Edits to a minibinder against the ferredoxin CadC

The target was CadC, the putative ferredoxin component of the Rieske non-heme iron oxygenase CadABCD complex from Sphingomonadaceae.

Target sequence: MSISADDAASWHPITRSELIPEGEIFAATFGDREIAVYNVSGTFYATSNICTHAFALLSDGWLEDCVVECPLHNARFDVRDGAALASPAEGSLQCYPVRVADGVVEVSF

Starting binder sequence: QSSHRLRVVLRKGKIKIILADLTFVLKIENGKYVLRQAGYPYILLTIISDELEDIIRYLEEMAREQGLDAEELRRRVEEAIEEMLR

This is the structural model for those sequences.
């Protein structure tokens, strides 16, 4: 099995894939986890929705291709791997595996 | 100096509003106006309303508290919304 170690991970439904149009960011909360889901040209990615050094939601910001810009201080991150791309962004966003199952976007954690 | 303290910028369906040290994002979700304050160190406020006037009145109060021109703020927000909905 190509992903046997991760078979124990839980997949959590976010929403239907058509409800996250290309170029959009969808916010989801699971307990104390804030997750942002991004549609980048039909491919979905997921990261923490909290900017690393500010109490701001990335889902209130802007997605251009694979780059999300935080609405506070204009920090920028690559949503594919969470990498900070420029000051003032520091560190990396936590990323989550994403899949689409029966038309529903799901994230694993 | 004063031009930096009051800014209203429409970008890709969201409006960023800066009132001195306060930053807000205004957007429309599920047919409602959603205003959210972003803040270091806290995310402090979300206001959801069917009426833009409720959002504008709140922002005007915040602008006045910061010593900013509330009438200019209203004008800029109304213009941004009009453009966003065109």
């Amino acid at each position: 099995m190509s992903i046997s170690a991760d078979d124990a991970a839980s997949w959590h439904p976010i929403t239907r894939s058509e409800l996250i149009p290309e170029g959009e960011i969808f916010a989801a909360t699971f307990g104390d986890r804030e997750i942002a889901v991004y549609n980048v040209s039909g491919t979905f990615y997921a990261t923490s929705n909290i900017c690393t050094h500010a109490f701001a939601l990335l889902s209130d910001g802007w997605l251009e291709d694979c780059v999300v810009e935080c609405p506070l201080h204009n920090a920028r991150f690559d949503v594919r791997d969470g990498a900070a791309l420029a000051s003032p962004a520091e560190g990396s966003l936590q990323c989550y595996p994403v899949r689409v199952a029966d038309g529903v976007v799901e994230v694993s954690f | 100096q004063s031009s930096h303290r009051l800014r209203v910028v429409l970008r890709k369906g969201k409006i960023k509003i800066i009132l001195a040290d306060l930053t807000f994002v205004l957007k429309i979700e599920n047919g409602k106006y959603v205003l959210r304050q972003a803040g270091y160190p806290y995310i402090l406020l979300t206001i959801i309303s069917d009426e833009l006037e409720d959002i504008i009145r709140y922002l005007e109060e915040m602008a006045r508290e910061q010593g900013l021109d509330a009438e200019e703020l209203r004008r800029r927000v109304e213009e941004a919304i009009e453009e966003m909905l065109r």

All structures and effects described here came from computation, and none from experiment.

The first mutant put R36→T into the starting design, our initial parent. R36, on the binder's fourth strand, lay against target L57 and D60 and formed a salt bridge with the latter. Predicted affinity fell sharply relative to the parent. The mutant could not be placed reliably on the target, probably because a short, neutral threonine can replace neither the reach nor the charge of arginine.

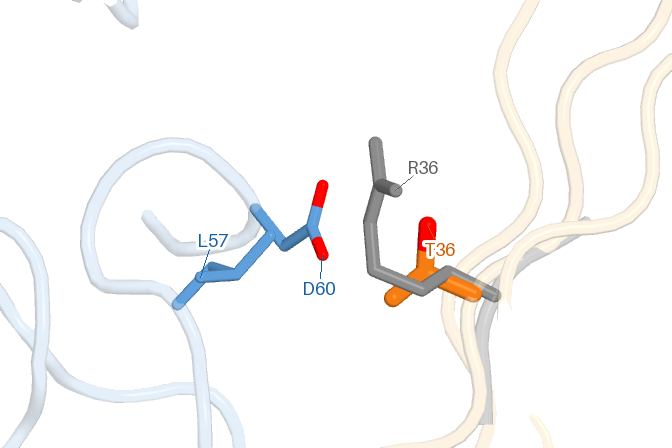
R36→T beside target L57 and D60, with the old side chain in gray, the new one in orange and the target's residues in blue. Each close-up shows one of several predicted models, with close polar atoms joined by dashes; the text follows the consensus of the predictions, so the two can differ.

Next came K16→L + G39→A + I81→M. Binder K16 rested on target W62 and hydrogen-bonded to N74 and the P71 backbone, G39 shared a backbone hydrogen bond with target F55, and I81, in the second helix, made no lasting contact. The combination seemed highly unfavorable to predicted binding. No convincing complex emerged, and this mutant alone could not show which edit was responsible.

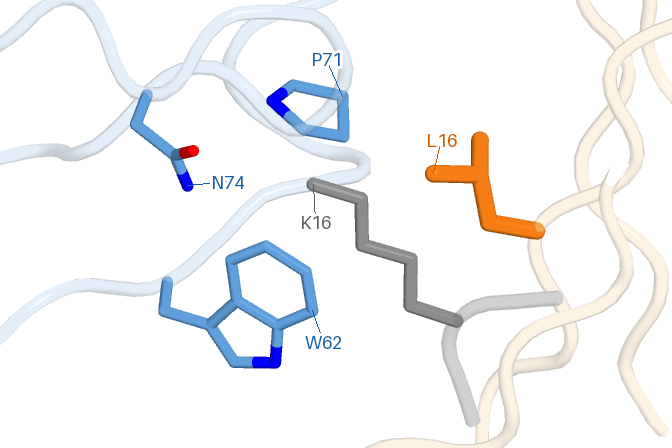
K16→L with target W62, P71 and N74.

K14→T + R36→T + I43→Y replaced the arginine again, along with two other contact residues. Binder K14 hydrogen-bonded to the backbone of target S59 and G61 while lying against D60 and W62, and I43 touched target F55, A56 and L57. Our calculations indicated that these edits strongly disfavored complex formation. The binding mode became uncertain, but R36→T had done that by itself, so we learned little about the other two.

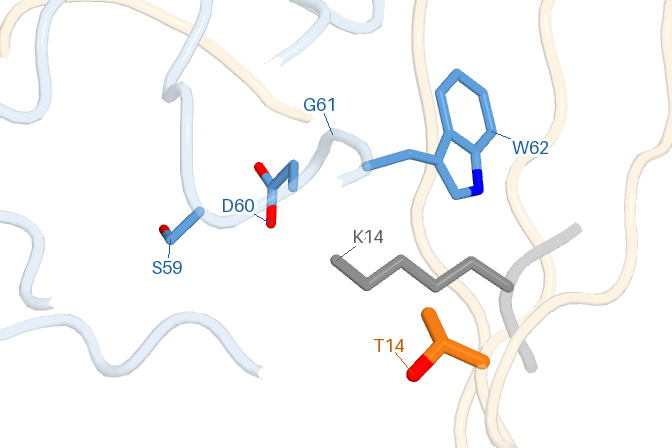
K14→T with target S59, D60, G61 and W62.

G39→A was then tested alone, at the loop residue whose backbone bonded to that of target F55. For this mutant, computed affinity dropped far below the parent's. The hydrogen bond was gone, and the alanine only grazed target F55 and L72. The bond likely needs a close approach or a backbone conformation that glycine allows and a methyl group hinders. This edit could have accounted for much of the second mutant's loss.

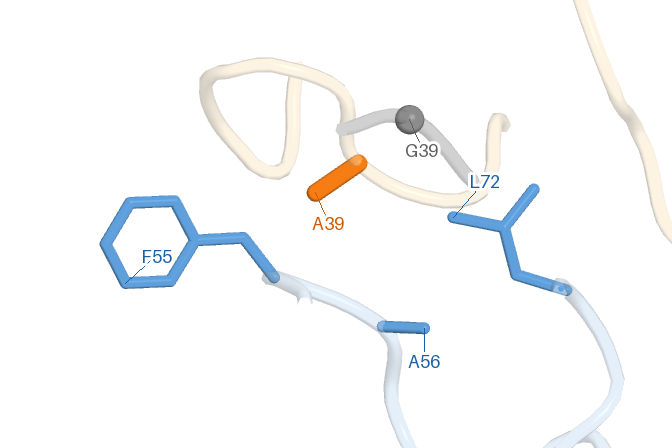
G39→A with target F55, A56 and L72.

G13→K changed another glycine, in the loop between the binder's first two strands, which had no persistent contact with the target. The edit appeared favorable to binding in the model, and this mutant became the parent. The lysine found no steady partner either, so direct contacts do not explain the gain. An extra positive charge may suit this acidic part of the target, or the loop's shape may have been affected.

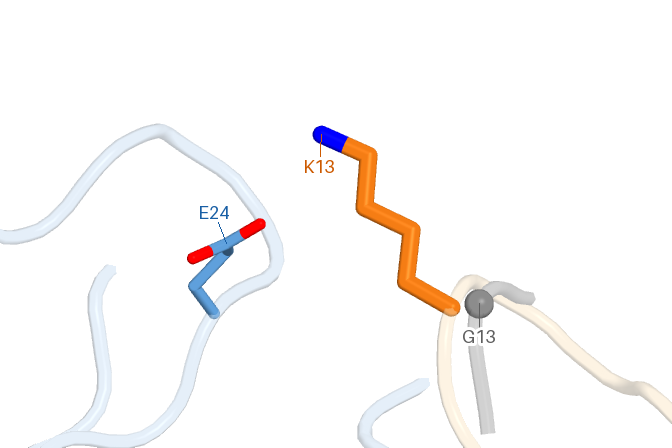
G13→K with target E24.

On that background, V25→Q altered a third-strand residue that sat against target D60 and P71. The calculations indicated that glutamine heavily disfavored the complex. They gave no dependable arrangement of the two proteins, and I suspect that a longer, polar side chain was hard to bury against the proline ring without partners for its amide.

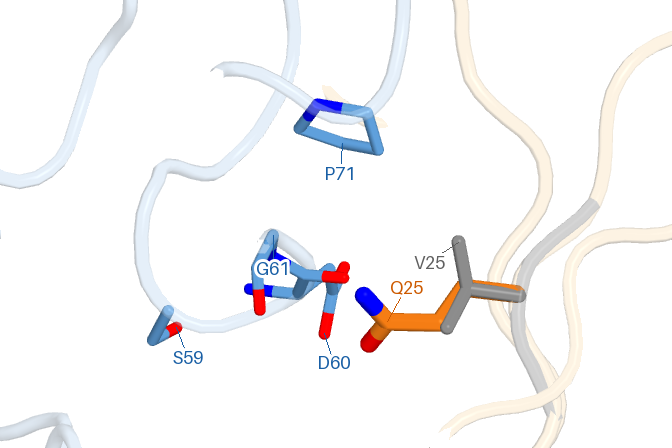
V25→Q, superposed on the parent's pose, with target S59, D60, G61 and P71.

R11→I + K27→M + L44→F spanned the interface. Binder R11 lay on target W62, made a backbone hydrogen bond to it, and formed salt bridges with E64 and E69. K27 paired with target D60 and bonded to the S59 backbone, while L44 touched target F55. Predicted affinity fell steeply. I11 kept both interactions with W62 but lost the salt bridges, M27 merely brushed D60, and F44 had no stable contact. Losing the charge pairs is a plausible cause, though their share cannot be separated from that of L44→F.

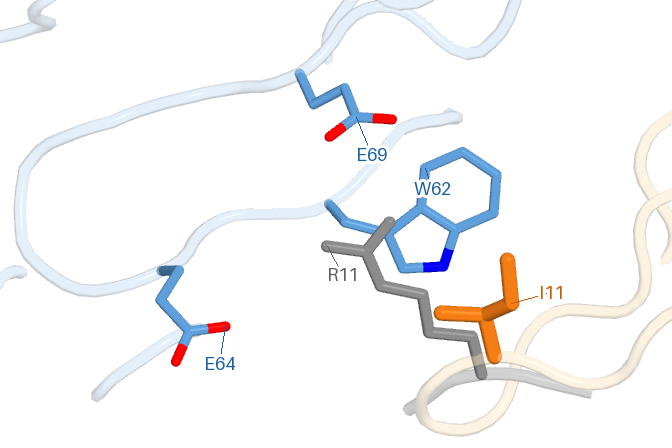
R11→I with target W62, E64 and E69.

K12→E reversed the charge of a loop residue that touched target W62, hydrogen-bonded to the L63 backbone and formed a salt bridge with E64. Placed in the parent, it seemed unfavorable to modelled binding. The glutamate still leaned on W62, but the hydrogen bond disappeared and its carboxylate now sat near E64, presumably turning an attraction into a repulsion.

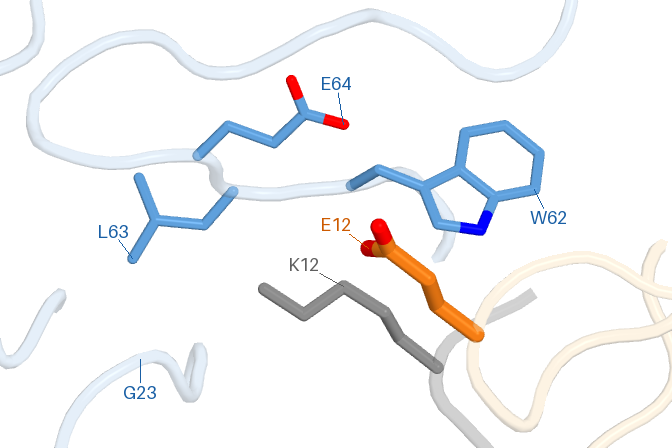
K12→E with target G23, W62, L63 and E64.

In K13→R + K14→L + R36→A, the first residue had no steady partner, the second engaged the target from S59 to W62, and the third met target L57 and D60. Our calculations showed complex formation to be strongly disfavored. There was no trustworthy complex to inspect. The removal of two positive side chains around target D60 is the likeliest explanation, in line with the result for R36→T.

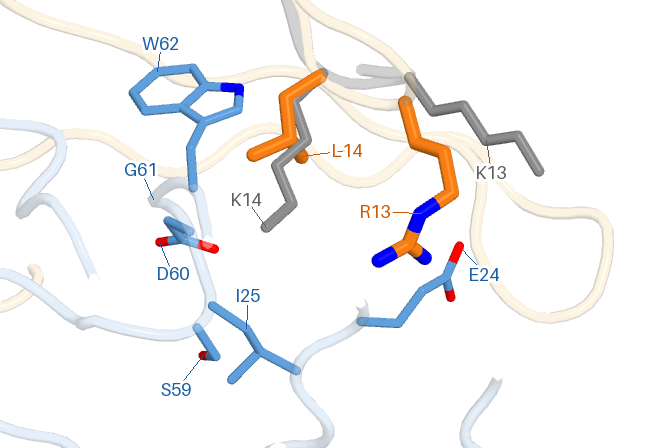
K14→L and K13→R, overlaid on the parent's pose, with target E24, I25 and S59 through W62.

V25→I returned to the valine lying against target D60 and P71. For this mutant, predicted affinity stayed about level, and the parent was retained. Isoleucine made the same contacts, and binder K12 picked up some packing against target E64. Taken with the glutamine result, this suggests that the site prefers a nonpolar, β-branched residue and has room for an extra carbon without rewarding it.

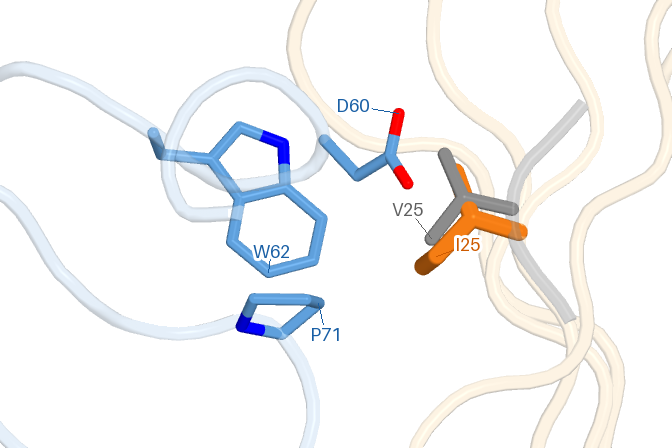
V25→I with target D60, W62 and P71.

R11→N + K14→Q + A38→W followed. Binder R11 and K14 both touched target W62, the former also pairing with E64 and E69 and the latter bonding to the S59 and G61 backbone. A38 only skimmed target F55, A56 and L72. Together the edits appeared very unfavorable to computed binding. The binder had no well-defined position on the target. The shorter, neutral amides may have failed to replace the basic residues, or the tryptophan may have crowded the interface next to binder G39.

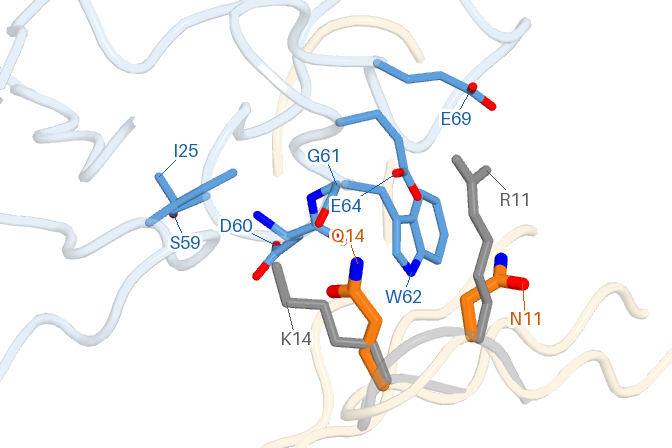
K14→Q and R11→N, superposed on the parent's pose, with target residues including S59, G61, W62, E64 and E69.

Y40→D + P41→G + I43→P rewrote the loop after the binder's fourth strand. In the current parent, Y40 and P41 made only glancing contact with target F55, and I43 no longer touched the target consistently. Our calculations indicated that the set favored complex formation, and it was carried forward with K13 as the new parent. D40 and G41 still only grazed F55, and P43 had no steady contact, but binder L44 gained packing against target A56. Moving the proline and adding a glycine may have let the loop present its other side chains better, although no single edit can be credited.

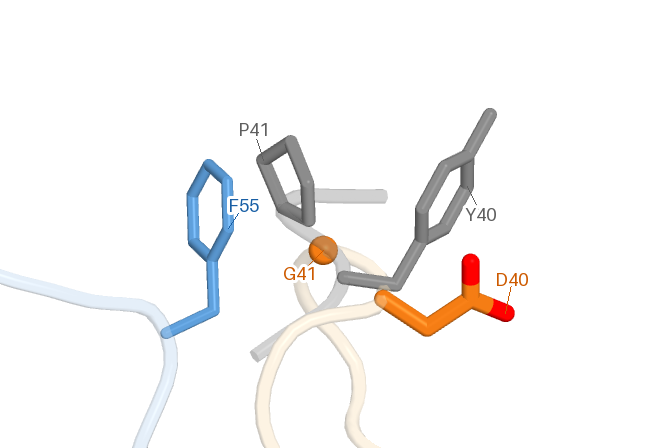
Y40→D and P41→G with target F55.

Within the rewritten loop, Y42→K replaced a tyrosine that lay against target I50 and F55 and hydrogen-bonded to the A56 backbone. Expected affinity fell relative to the new parent. Lysine kept the contact with F55 but lost both I50 and the hydrogen bond. Its flexible chain was probably an incomplete substitute for a broad aromatic ring on this hydrophobic patch.

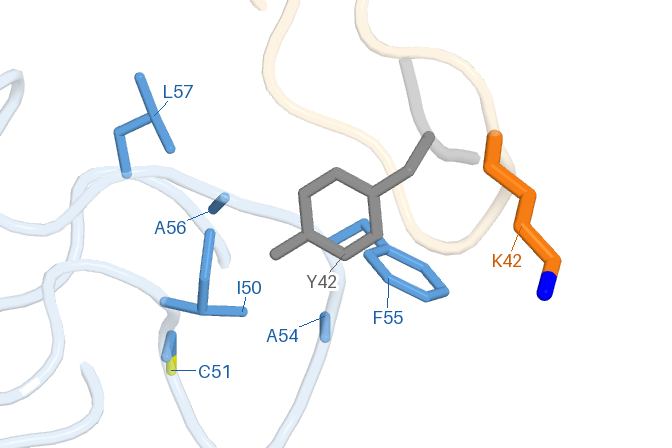
Y42→K with target I50, C51 and A54 through L57.

K16→L + A38→S + Y42→K combined that tyrosine edit with two in the strands. In the parent, K16 touched target W62 and bonded to the P71 backbone, and A38 now rested on target L72. The trio seemed unfavorable to predicted binding. L16 stayed on W62 without the hydrogen bond, S38 shifted to target A56, K42 scarcely reached F55, and binder L44 lost its contact with A56. Since Y42→K was already costly alone, the effect of the other two remained unclear, though leucine at position 16 was evidently compatible with a defined complex.

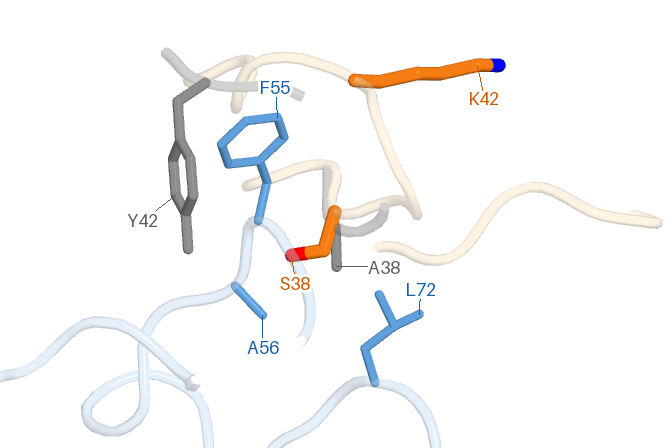
Y42→K and A38→S, with the parent laid onto the mutant's pose, beside target F55, A56 and L72.

Then came R11→V + K12→D + L44→M. Binder R11 and K12 both lay on target W62 and formed salt bridges with E69 and E64 respectively, with K12 also bonding to the L63 backbone. L44 covered target F55, A56 and L57. By our calculations, the edits greatly disfavored association. V11 preserved the backbone hydrogen bond and packing with W62, and M44 kept all of the leucine's partners, but D12 hardly met W62, and the salt bridges and the bond to L63 were lost. That points toward the two basic residues, consistent with the result for K12→E.

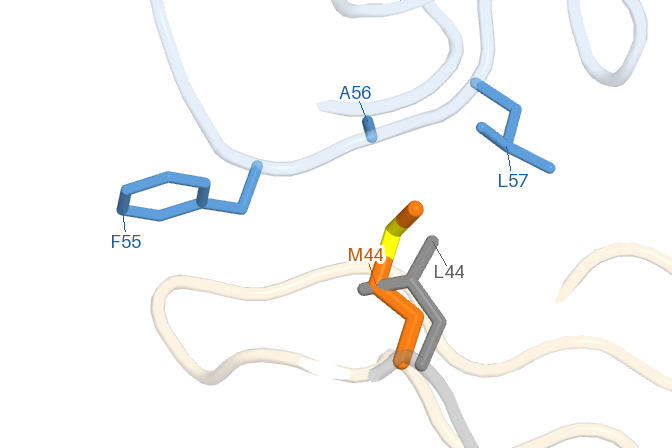
L44→M with target F55, A56 and L57.

R11→K + R36→D + L44→V changed the arginine at target W62 and E69, the arginine at target L57 and D60, and the leucine over target F55 to L57. Here modelled affinity fell far below that of the parent. No credible binding mode remained. An aspartate facing target D60 would be expected to repel it, which makes R36→D the main suspect and leaves the two more conservative edits unresolved.

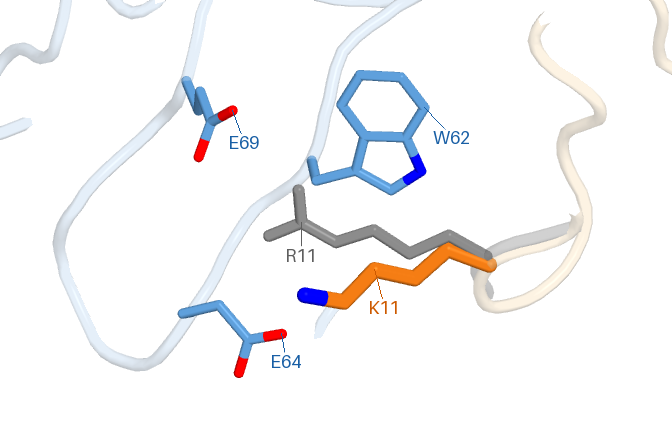
R11→K, overlaid on the parent's pose, with target W62, E64 and E69.

K27→F + R36→Y + D40→T replaced the lysine and arginine that formed salt bridges with target D60, along with a loop residue that lightly touched target F55. This combination appeared highly unfavorable to binding in the model. The binder could not be positioned with any certainty. Aromatic rings offer packing surface, but they probably could not make up for the positive charge removed from around D60.

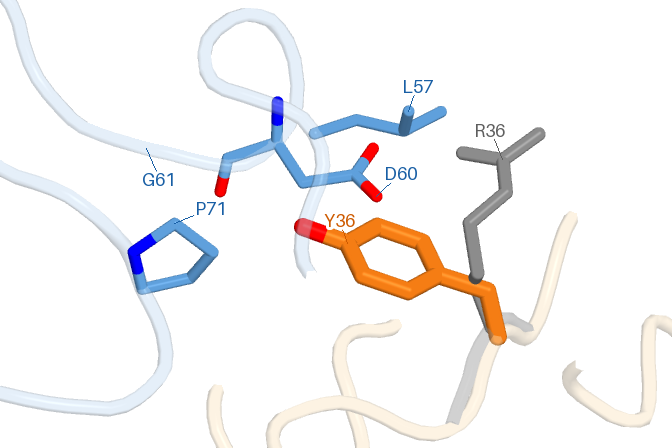
R36→Y, superposed on the parent's pose, with target L57, D60, G61 and P71.

The best design of the run was therefore the starting binder with G13→K + Y40→D + P41→G + I43→P. Its predicted binding was far better than that of the start, and its interface was modelled with confidence.

Final binder sequence: QSSHRLRVVLRKKKIKIILADLTFVLKIENGKYVLRQAGDGYPLLTIISDELEDIIRYLEEMAREQGLDAEELRRRVEEAIEEMLR

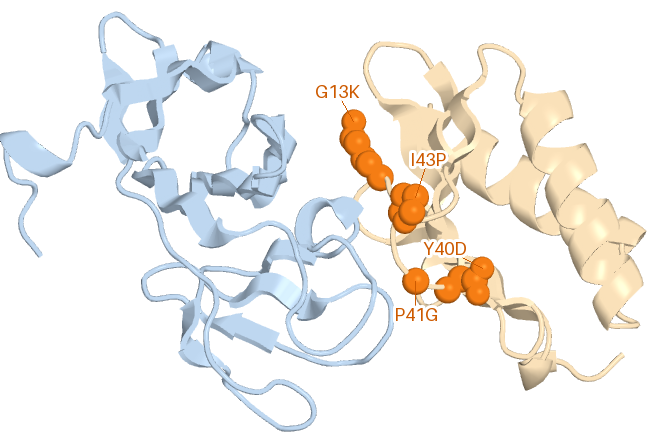
The whole final complex, with the target in pale blue, the binder in pale orange and the side chains that differ from the start as orange spheres.

The predictions favor a binder that meets the target's acidic residues with long, positive side chains: R36 and K27 at target D60, K12 at E64, and R11 at E69. Single edits support this for R36 and K12, whereas the evidence for K27 and R11 comes from combinations. Binder R11, K12, K14 and K16 also pack around target W62, and those lysines hydrogen-bond to the target's backbone, so length probably matters along with charge. Every mutant that put a neutral or acidic residue at any of these basic positions was predicted to bind less well.

At the target's more hydrophobic loops, the predictions favor valine or isoleucine at binder position 25 against P71, glycine at 39 for the backbone bond to F55, and tyrosine at 42 across I50 and F55. Glutamine, alanine and lysine, respectively, are best avoided there. Binder L44 on target F55 to L57, and binder T23 and A38 on target L72, complete the modelled interface, though none was tested alone. Both gains came from loop positions with little or no direct contact, so the predictions favor keeping the contact residues and varying the loop residues beside them.